Q: What is the target, and where does the binder sit on it?

A: It is the flagellar protein FliT from Candidatus Accumulibacter, or possibly one domain of it. The site is mostly helical, with hydrophobic patches among charged side chains.

Q: Here is the target sequence: MTSSLSALEHLLALSEEMLGAAAAGDWETLTEREAARRALAHSLPATLTSDLSRASEERARLVIEACLRCDLSIRPLVEARLNELRVVLRAERPAA

And here is the starting minibinder, 92 residues long: METKEERDERIVKKIAEVLTKILKIDIKNKVVDEEEAKKLEKDIRVALENNDLLMMDVTLTTFWGLYYAFIINSGDKNTEKISEIDKLLKEV

The predicted pose of the binder on its target:
Amino acid sequence: MTSSLSALEHLLALSEEMLGAAAAGDWETLTEREAARRALAHSLPATLTSDLSRASEERARLVIEACLRCDLSIRPLVEARLNELRVVLRAERPAA
Amino acid sequence: METKEERDERIVKKIAEVLTKILKIDIKNKVVDEEEAKKLEKDIRVALENNDLLMMDVTLTTFWGLYYAFIINSGDKNTEKISEIDKLLKEV
């Protein structure tokens, strides 16, 4: 049985793996880790904050902020991938 | 000056718009089904109504994950449609 804080720390580990995958251009791994992170987030109880002590809540906020900071770094990498796709598609279908 | 309630509704509306566009793009791939998107929108709304910033942030990670999935799995066939989503996200 995983505590709420422990589950959040697992979200962070998955977020860090997602960032590493995105930075390496390993989109298959990114997708797999994202699915795992999404499933974990989906399993969290609606009572997440009520289950935490004050000290654990402070730690939880730092952990989830780190998760979102990973996303801030992942977003431009994914957007660069989208721009690569645009370049390839434009070369195959030149703009008029 | 924007009140907290106005800001919260703007955030929820923006995310709902993005999820709707993702579902339209994802029809063939079905990376996210309609029930998952509805649950995500509900969870965001509930978290905001309860001032539960922790759960809001957890739910945001799910939202970003859906965004990545659409880019990776659908980007080669849907670059222009995904650009609409990208534009909405830059307003956040």
């Amino acid at each position: 049985m995983t505590s709420s804080l422990s589950a959040l720390e697992h979200l962070l580990a998955l977020s860090e793996e997602m960032l590493g995958a995105a930075a390496a251009g390993d989109w298959e791994t990114l997708t797999e880790r994202e699915a795992a992170r999404r499933a974990l987030a989906h399993s969290l109880p609606a009572t997440l904050t009520s289950d935490l002590s004050r000290a654990s809540e402070e730690r939880a906020r730092l952990v989830i902020e780190a998760c979102l900071r990973c996303d801030l770094s992942i977003r431009p990498l994914v957007e660069a991938r989208l721009n690569e796709l645009r370049v390839v598609l434009r070369a195959e279908r030149p703009a008029a | 000056m924007e009140t907290k309630e106005e800001r919260d509704e703007r955030i929820v509306k923006k995310i709902a718009e993005v999820l709707t566009k993702i579902l339209k793009i994802d029809i063939k791939n079905k990376v996210v089904d309609e029930e998952e998107a509805k649950k995500l929108e509900k969870d965001i709304r509930v978290a905001l109504e309860n001032n539960d910033l922790l759960m809001m942030d957890v739910t945001l990670t799910t939202f970003w994950g859906l965004y990545y999935a659409f880019i990776i799995n659908s980007g080669d066939k849907n670059t222009e449609k995904i650009s609409e989503i990208d534009k909405l996200l830059k307003e956040v």

How should I read the comparisons?

A: Each round edits the reference, the best binder so far, and is compared with it. All structures and outcomes are computed, and only experiments could confirm them.

Q: What happens with W64F and G65P?

A: The pair is predicted to bind far worse. In the binder's helix 3, Trp64 rests against target Asp71 and Arg75, while Gly65 grazes target Glu34 and Arg37. The variant cannot be placed reliably. Proline may disrupt the helix, but the two effects cannot be separated.

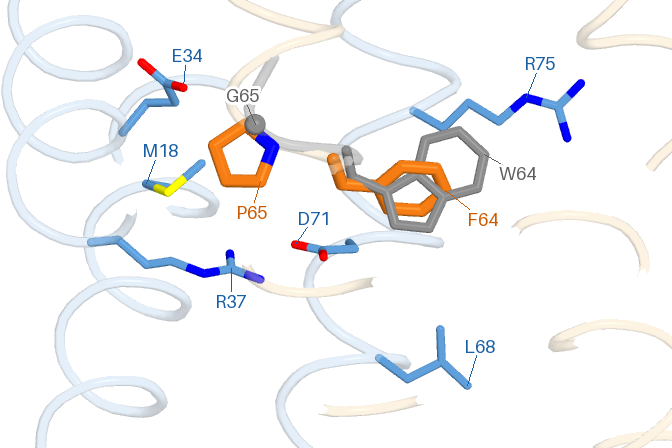
W64F and G65P near target Glu34, Arg37, Asp71 and Arg75, with old side chains gray, new ones orange and target residues blue. Dashes in these pictures mark polar contacts in a single prediction; some don't hold up in repeat predictions, and the text doesn't count them.

Q: And Y68L?

A: Predicted binding is weaker. Binder Tyr68, in helix 3, contacts target Met18, Ile74, Arg75 and Val78 and hydrogen-bonds to Asp71. Leucine keeps only Ile74 and Val78, suggesting that the ring's reach and its hydroxyl are useful here.

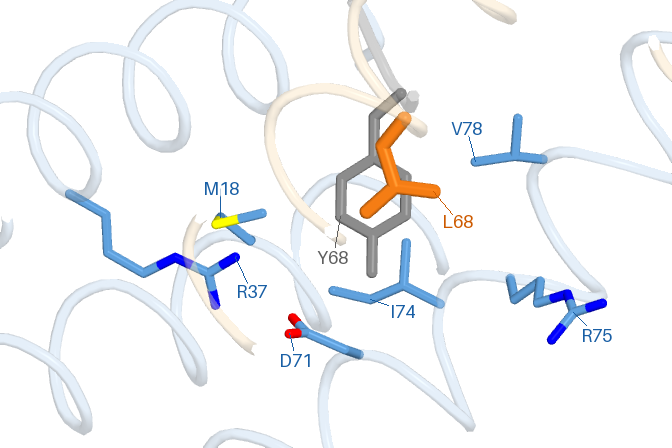
Y68L among target Met18, Asp71, Ile74, Arg75 and Val78.

Q: How about D57Q with A69L?

A: These helix 3 edits are expected to enhance affinity greatly, and both enter the reference. Binder Gln57 lies against target Ile64 and Leu68, as the aspartate does, but a neutral amide may suit those hydrophobic neighbours better. Binder position 69 trades a light touch on target Glu34 for similar ones on Thr31 and Arg38. Among other shifts, binder Asp8 gains a salt bridge to target Arg61. Neither edit can take the credit alone.

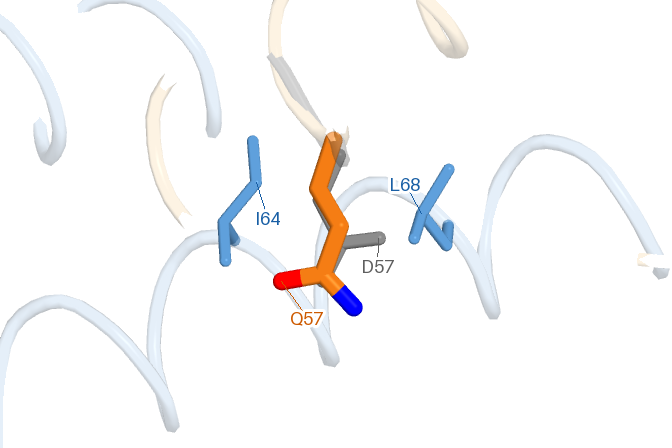
D57Q beside target Ile64 and Leu68.

Q: What does M55Q do?

A: It ranks about level, so the reference stands. Binder Met55, in helix 3, leans on target Leu48, whereas glutamine hydrogen-bonds to the backbone of target Pro45. The polar contact may roughly repay the lost packing.

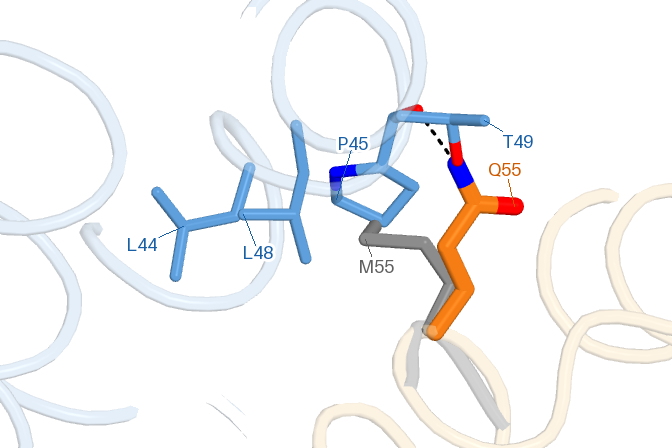
M55Q near target Pro45 and Leu48.

Q: What if L53M accompanies Y68L?

A: The modelled interaction gets much weaker, and the binder sits differently. Its position 53, in helix 3, loses a faint contact with target Arg61. Binder Leu68 lands on target Ala41, Leu44, Pro45 and Leu48, away from the tyrosine's site around Asp71. Losing that anchor may contribute, as may L53M.

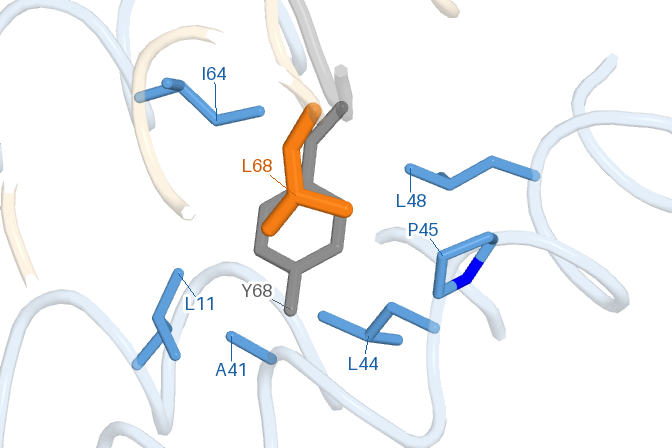
Y68L near target Ala41, Leu44, Pro45 and Leu48, with the old binder laid onto the new pose.

Q: How do G65Y and L66R fare?

A: Predicted binding is about unchanged, and neither is kept. In an altered pose, binder Tyr65 reaches target Met18, Glu34 and Ile74 and hydrogen-bonds to Asp71. Next to it in helix 3, Leu66's packing against target Arg38 gives way to an arginine with no stable partner, perhaps through charge repulsion. Gain and loss may cancel.

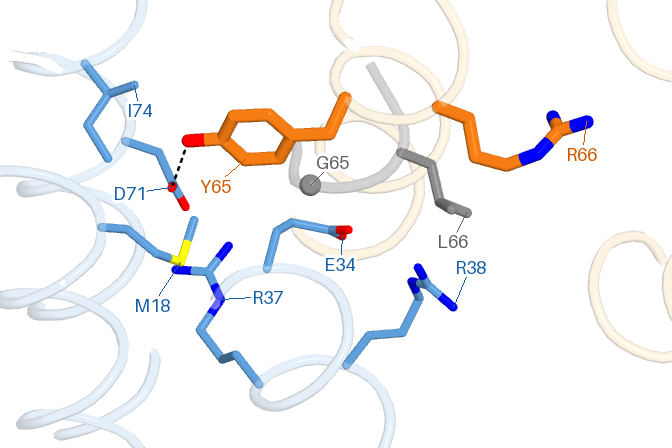
G65Y and L66R with target Met18, Glu34, Arg38, Asp71 and Ile74.

Q: And G65H with D76L?

A: This variant ranks lower. Binder His65 meets target Glu34 and hydrogen-bonds to Arg37, while loop position 76 extends its contact from target Leu89 to Leu85 and Arg86 too. However, binder Val58, Thr61 and Leu66 lose their packing on target Leu11, Leu68 and Arg38, respectively. Poorer seating of helix 3 may outweigh the local gains.

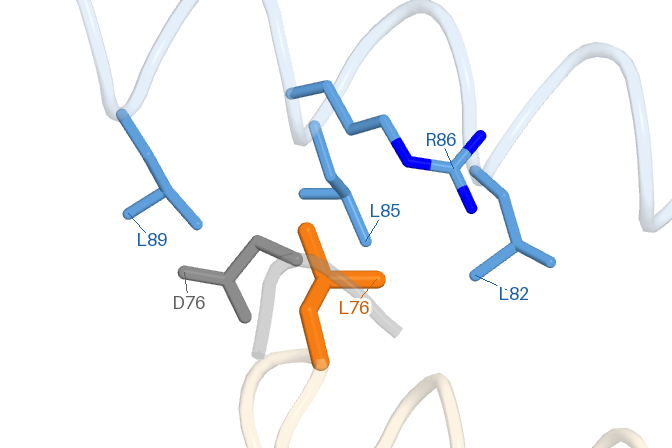
D76L beside target Leu82, Leu85, Arg86 and Leu89.

Q: What comes of T61Q?

A: It is expected to reduce affinity. Binder Thr61, in helix 3, makes a backbone hydrogen bond with target Arg37 and touches target Leu68. Glutamine instead bonds to target Glu34 and the Thr31 backbone, with the binder repositioned. The longer side chain probably fits the original arrangement poorly.

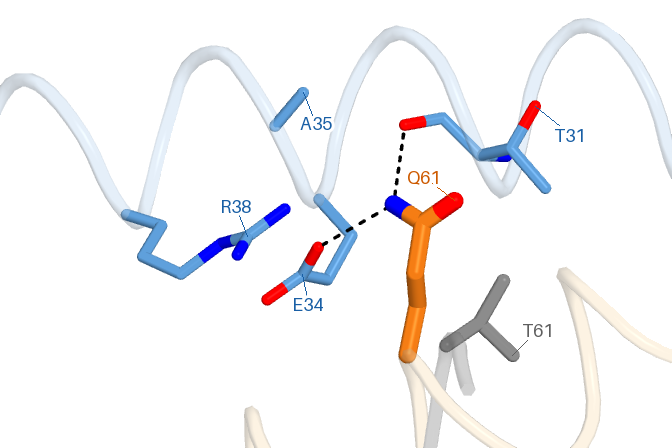
T61Q near target Thr31 and Glu34, with the old binder laid onto the new pose.

Q: What about D52A and G75E?

A: Predicted binding is far weaker, with no dependable placement of the binder. Both positions lie in binder loops, where Asp52 hydrogen-bonds to target Thr49 and Gly75 brushes target Leu82. Alanine has no side-chain acceptor, and glutamate may restrict a turn that glycine allows. Either could be responsible.

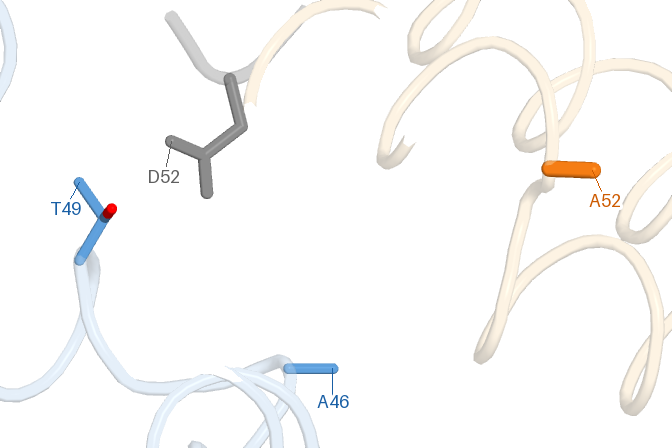
D52A near target Ala46 and Thr49, with the variant laid onto the earlier design's pose.

Q: And W64P?

A: It ranks far lower. Binder Trp64 covers target Asp71, Leu72 and Arg75, whereas proline only skims Arg37 and Asp71. Proline also lacks the backbone amide hydrogen a helix uses, so distortion may compound the lost packing.

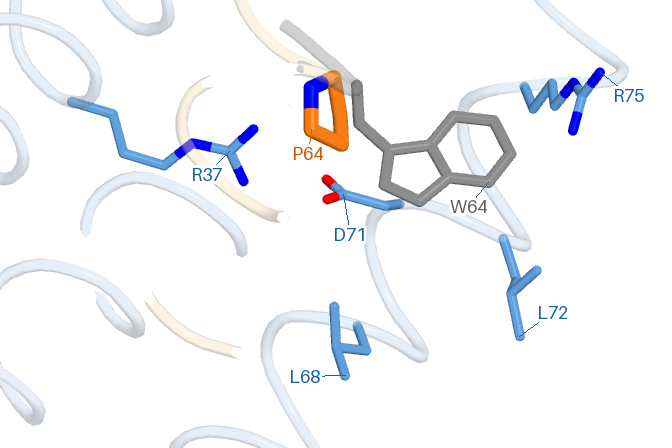
W64P with target Arg37, Asp71, Leu72 and Arg75.

Q: How does Q57R do with V58L?

A: The pair is expected to reduce affinity sharply, and no trustworthy pose emerges. In the reference's helix 3, Gln57 meets target Ile64 and Leu68, and Val58 nestles among target Leu11, Ala41, Leu44 and Ile64. This hydrophobic patch may reject the charge, the extra bulk or both.

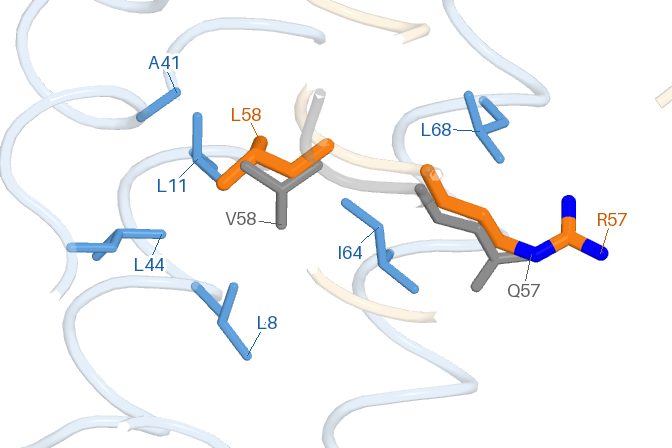
Q57R and V58L near target Leu11, Ala41, Leu44, Ile64 and Leu68, with the variant laid onto the earlier design's pose.

Q: What is the effect of L53H?

A: The variant is predicted to bind far worse. Binder Leu53 hardly reaches target Arg61, and histidine makes no lasting contact, so the direct contacts explain little. The effect may be indirect: binder Asp8 loses its salt bridge to target Arg61, and binder Leu54 and Val58 lose touch with target Leu8 and Leu11.

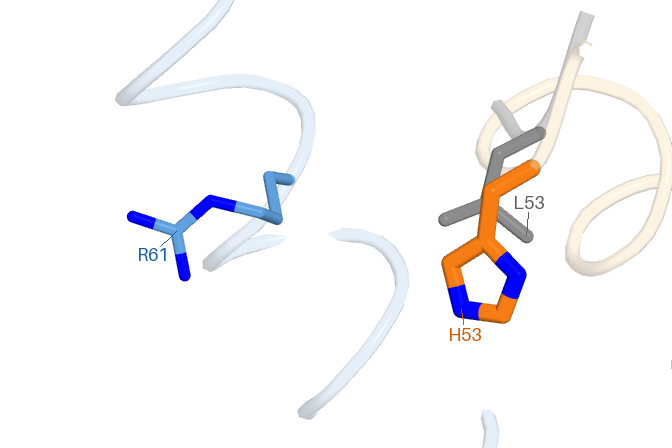
L53H beside target Arg61.

Q: And L54M with W64I?

A: The modelled interaction holds roughly steady, and the reference is retained. In helix 3, binder Met54 keeps the leucine's contacts with target Ala60 and Ile64 but swaps Leu8 and Leu48 for Thr49 and Arg61. Binder Ile64 keeps only target Asp71 of the tryptophan's partners. Tryptophan thus seems replaceable, at least alongside L54M.

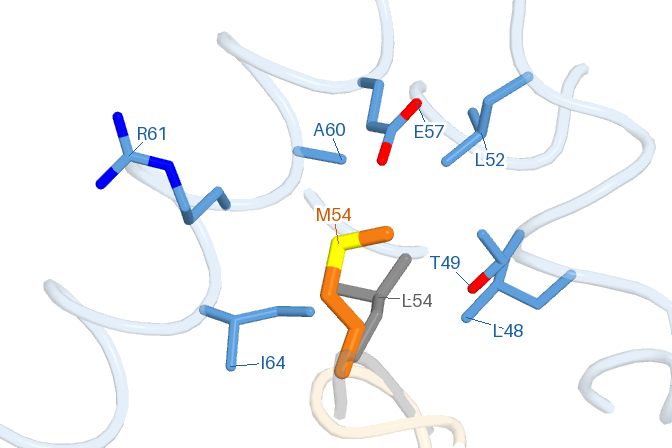
L54M among target Leu48, Thr49, Ala60, Arg61 and Ile64.

Q: What does D76G do?

A: Predicted binding is stronger, and the edit joins the reference. Binder Asp76 rests on target Leu89, while glycine only grazes Leu82, Leu85, Arg86 and Leu89. The binder's neighbouring Lys77 now packs against that Leu89. Glycine may let the loop settle while removing a charge beside the target's leucines.

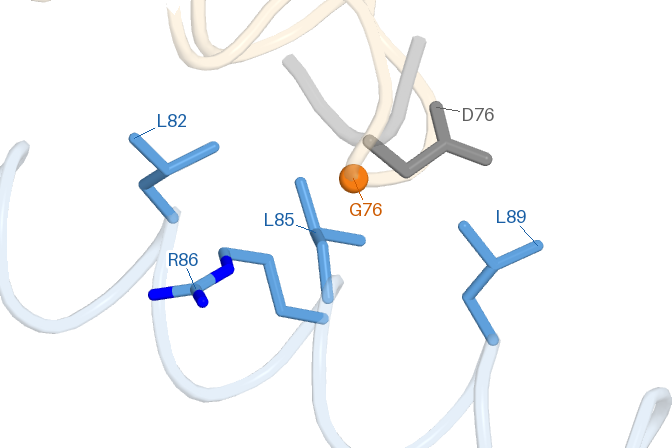
D76G beside target Leu82, Leu85, Arg86 and Leu89.

Q: How about K4R?

A: It ranks about the same and is not carried forward. Binder Lys4, in helix 1, sits near the like-charged target Arg61. Arginine adds packing there and a salt bridge to target Glu58, but the like charges remain close, which may limit any benefit.

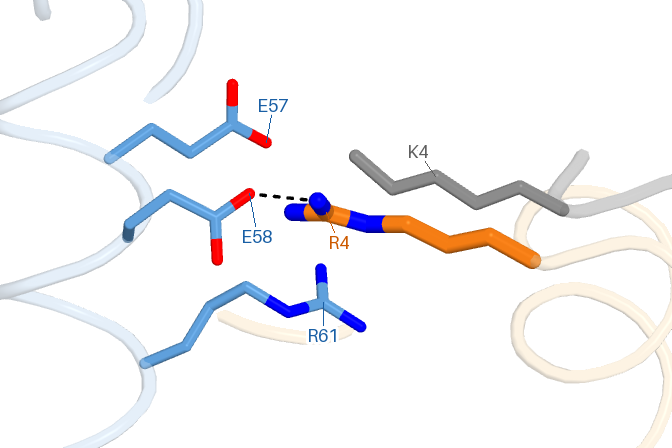
K4R near target Glu57, Glu58 and Arg61.

Q: And D43T?

A: Expected affinity is essentially unchanged, so the reference stays. Binder Asp43, in helix 2, scarcely meets target His42, and threonine has no persistent contact. The position appears peripheral.

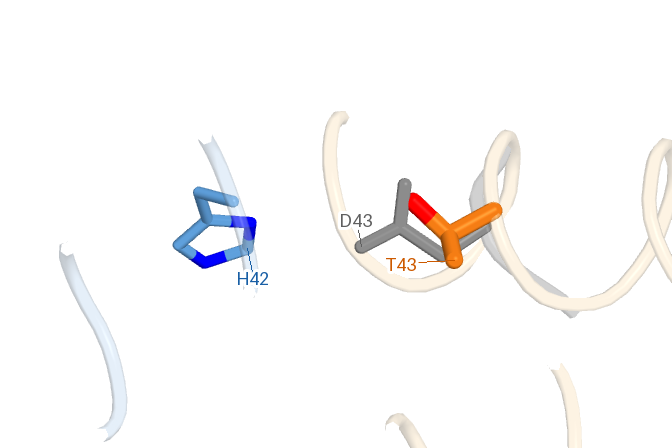
D43T beside target His42.

Q: Which design ranks highest overall?

A: The one carrying D57Q, A69L and D76G. It is predicted to bind far better than the start, with a confidently modelled interface.

Its sequence is: METKEERDERIVKKIAEVLTKILKIDIKNKVVDEEEAKKLEKDIRVALENNDLLMMQVTLTTFWGLYYLFIINSGGKNTEKISEIDKLLKEV

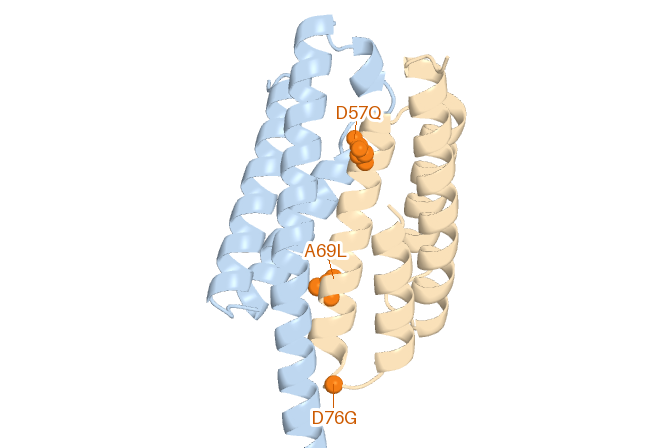
The whole final complex, with the target pale blue, the binder pale orange and side chains that differ from the start as orange spheres.

Q: What does this target want from a binder?

A: The predictions favor an interface carried by the binder's helix 3. Its hydrophobic Leu54 and Val58 cover the patch around target Leu8, Leu11 and Ile64, with neutral Gln57 alongside, an edit supported only together with Leu69. Further along, they favor a compact Thr61, a sizeable hydrophobic residue at binder position 64, and Tyr68 to both pack and hydrogen-bond at target Asp71. In the binder's loop near target Leu89, glycine is preferred to aspartate at 76.

They also favor keeping binder Leu53, despite its slight contact, and avoiding proline in helix 3. From paired edits, and so less certainly, they favor keeping binder Asp52 and Gly75 and avoiding charge at 57 or extra bulk at 58. New contacts bring no predicted gain in the rounds where the binder shifts pose or helix 3 loses its seating.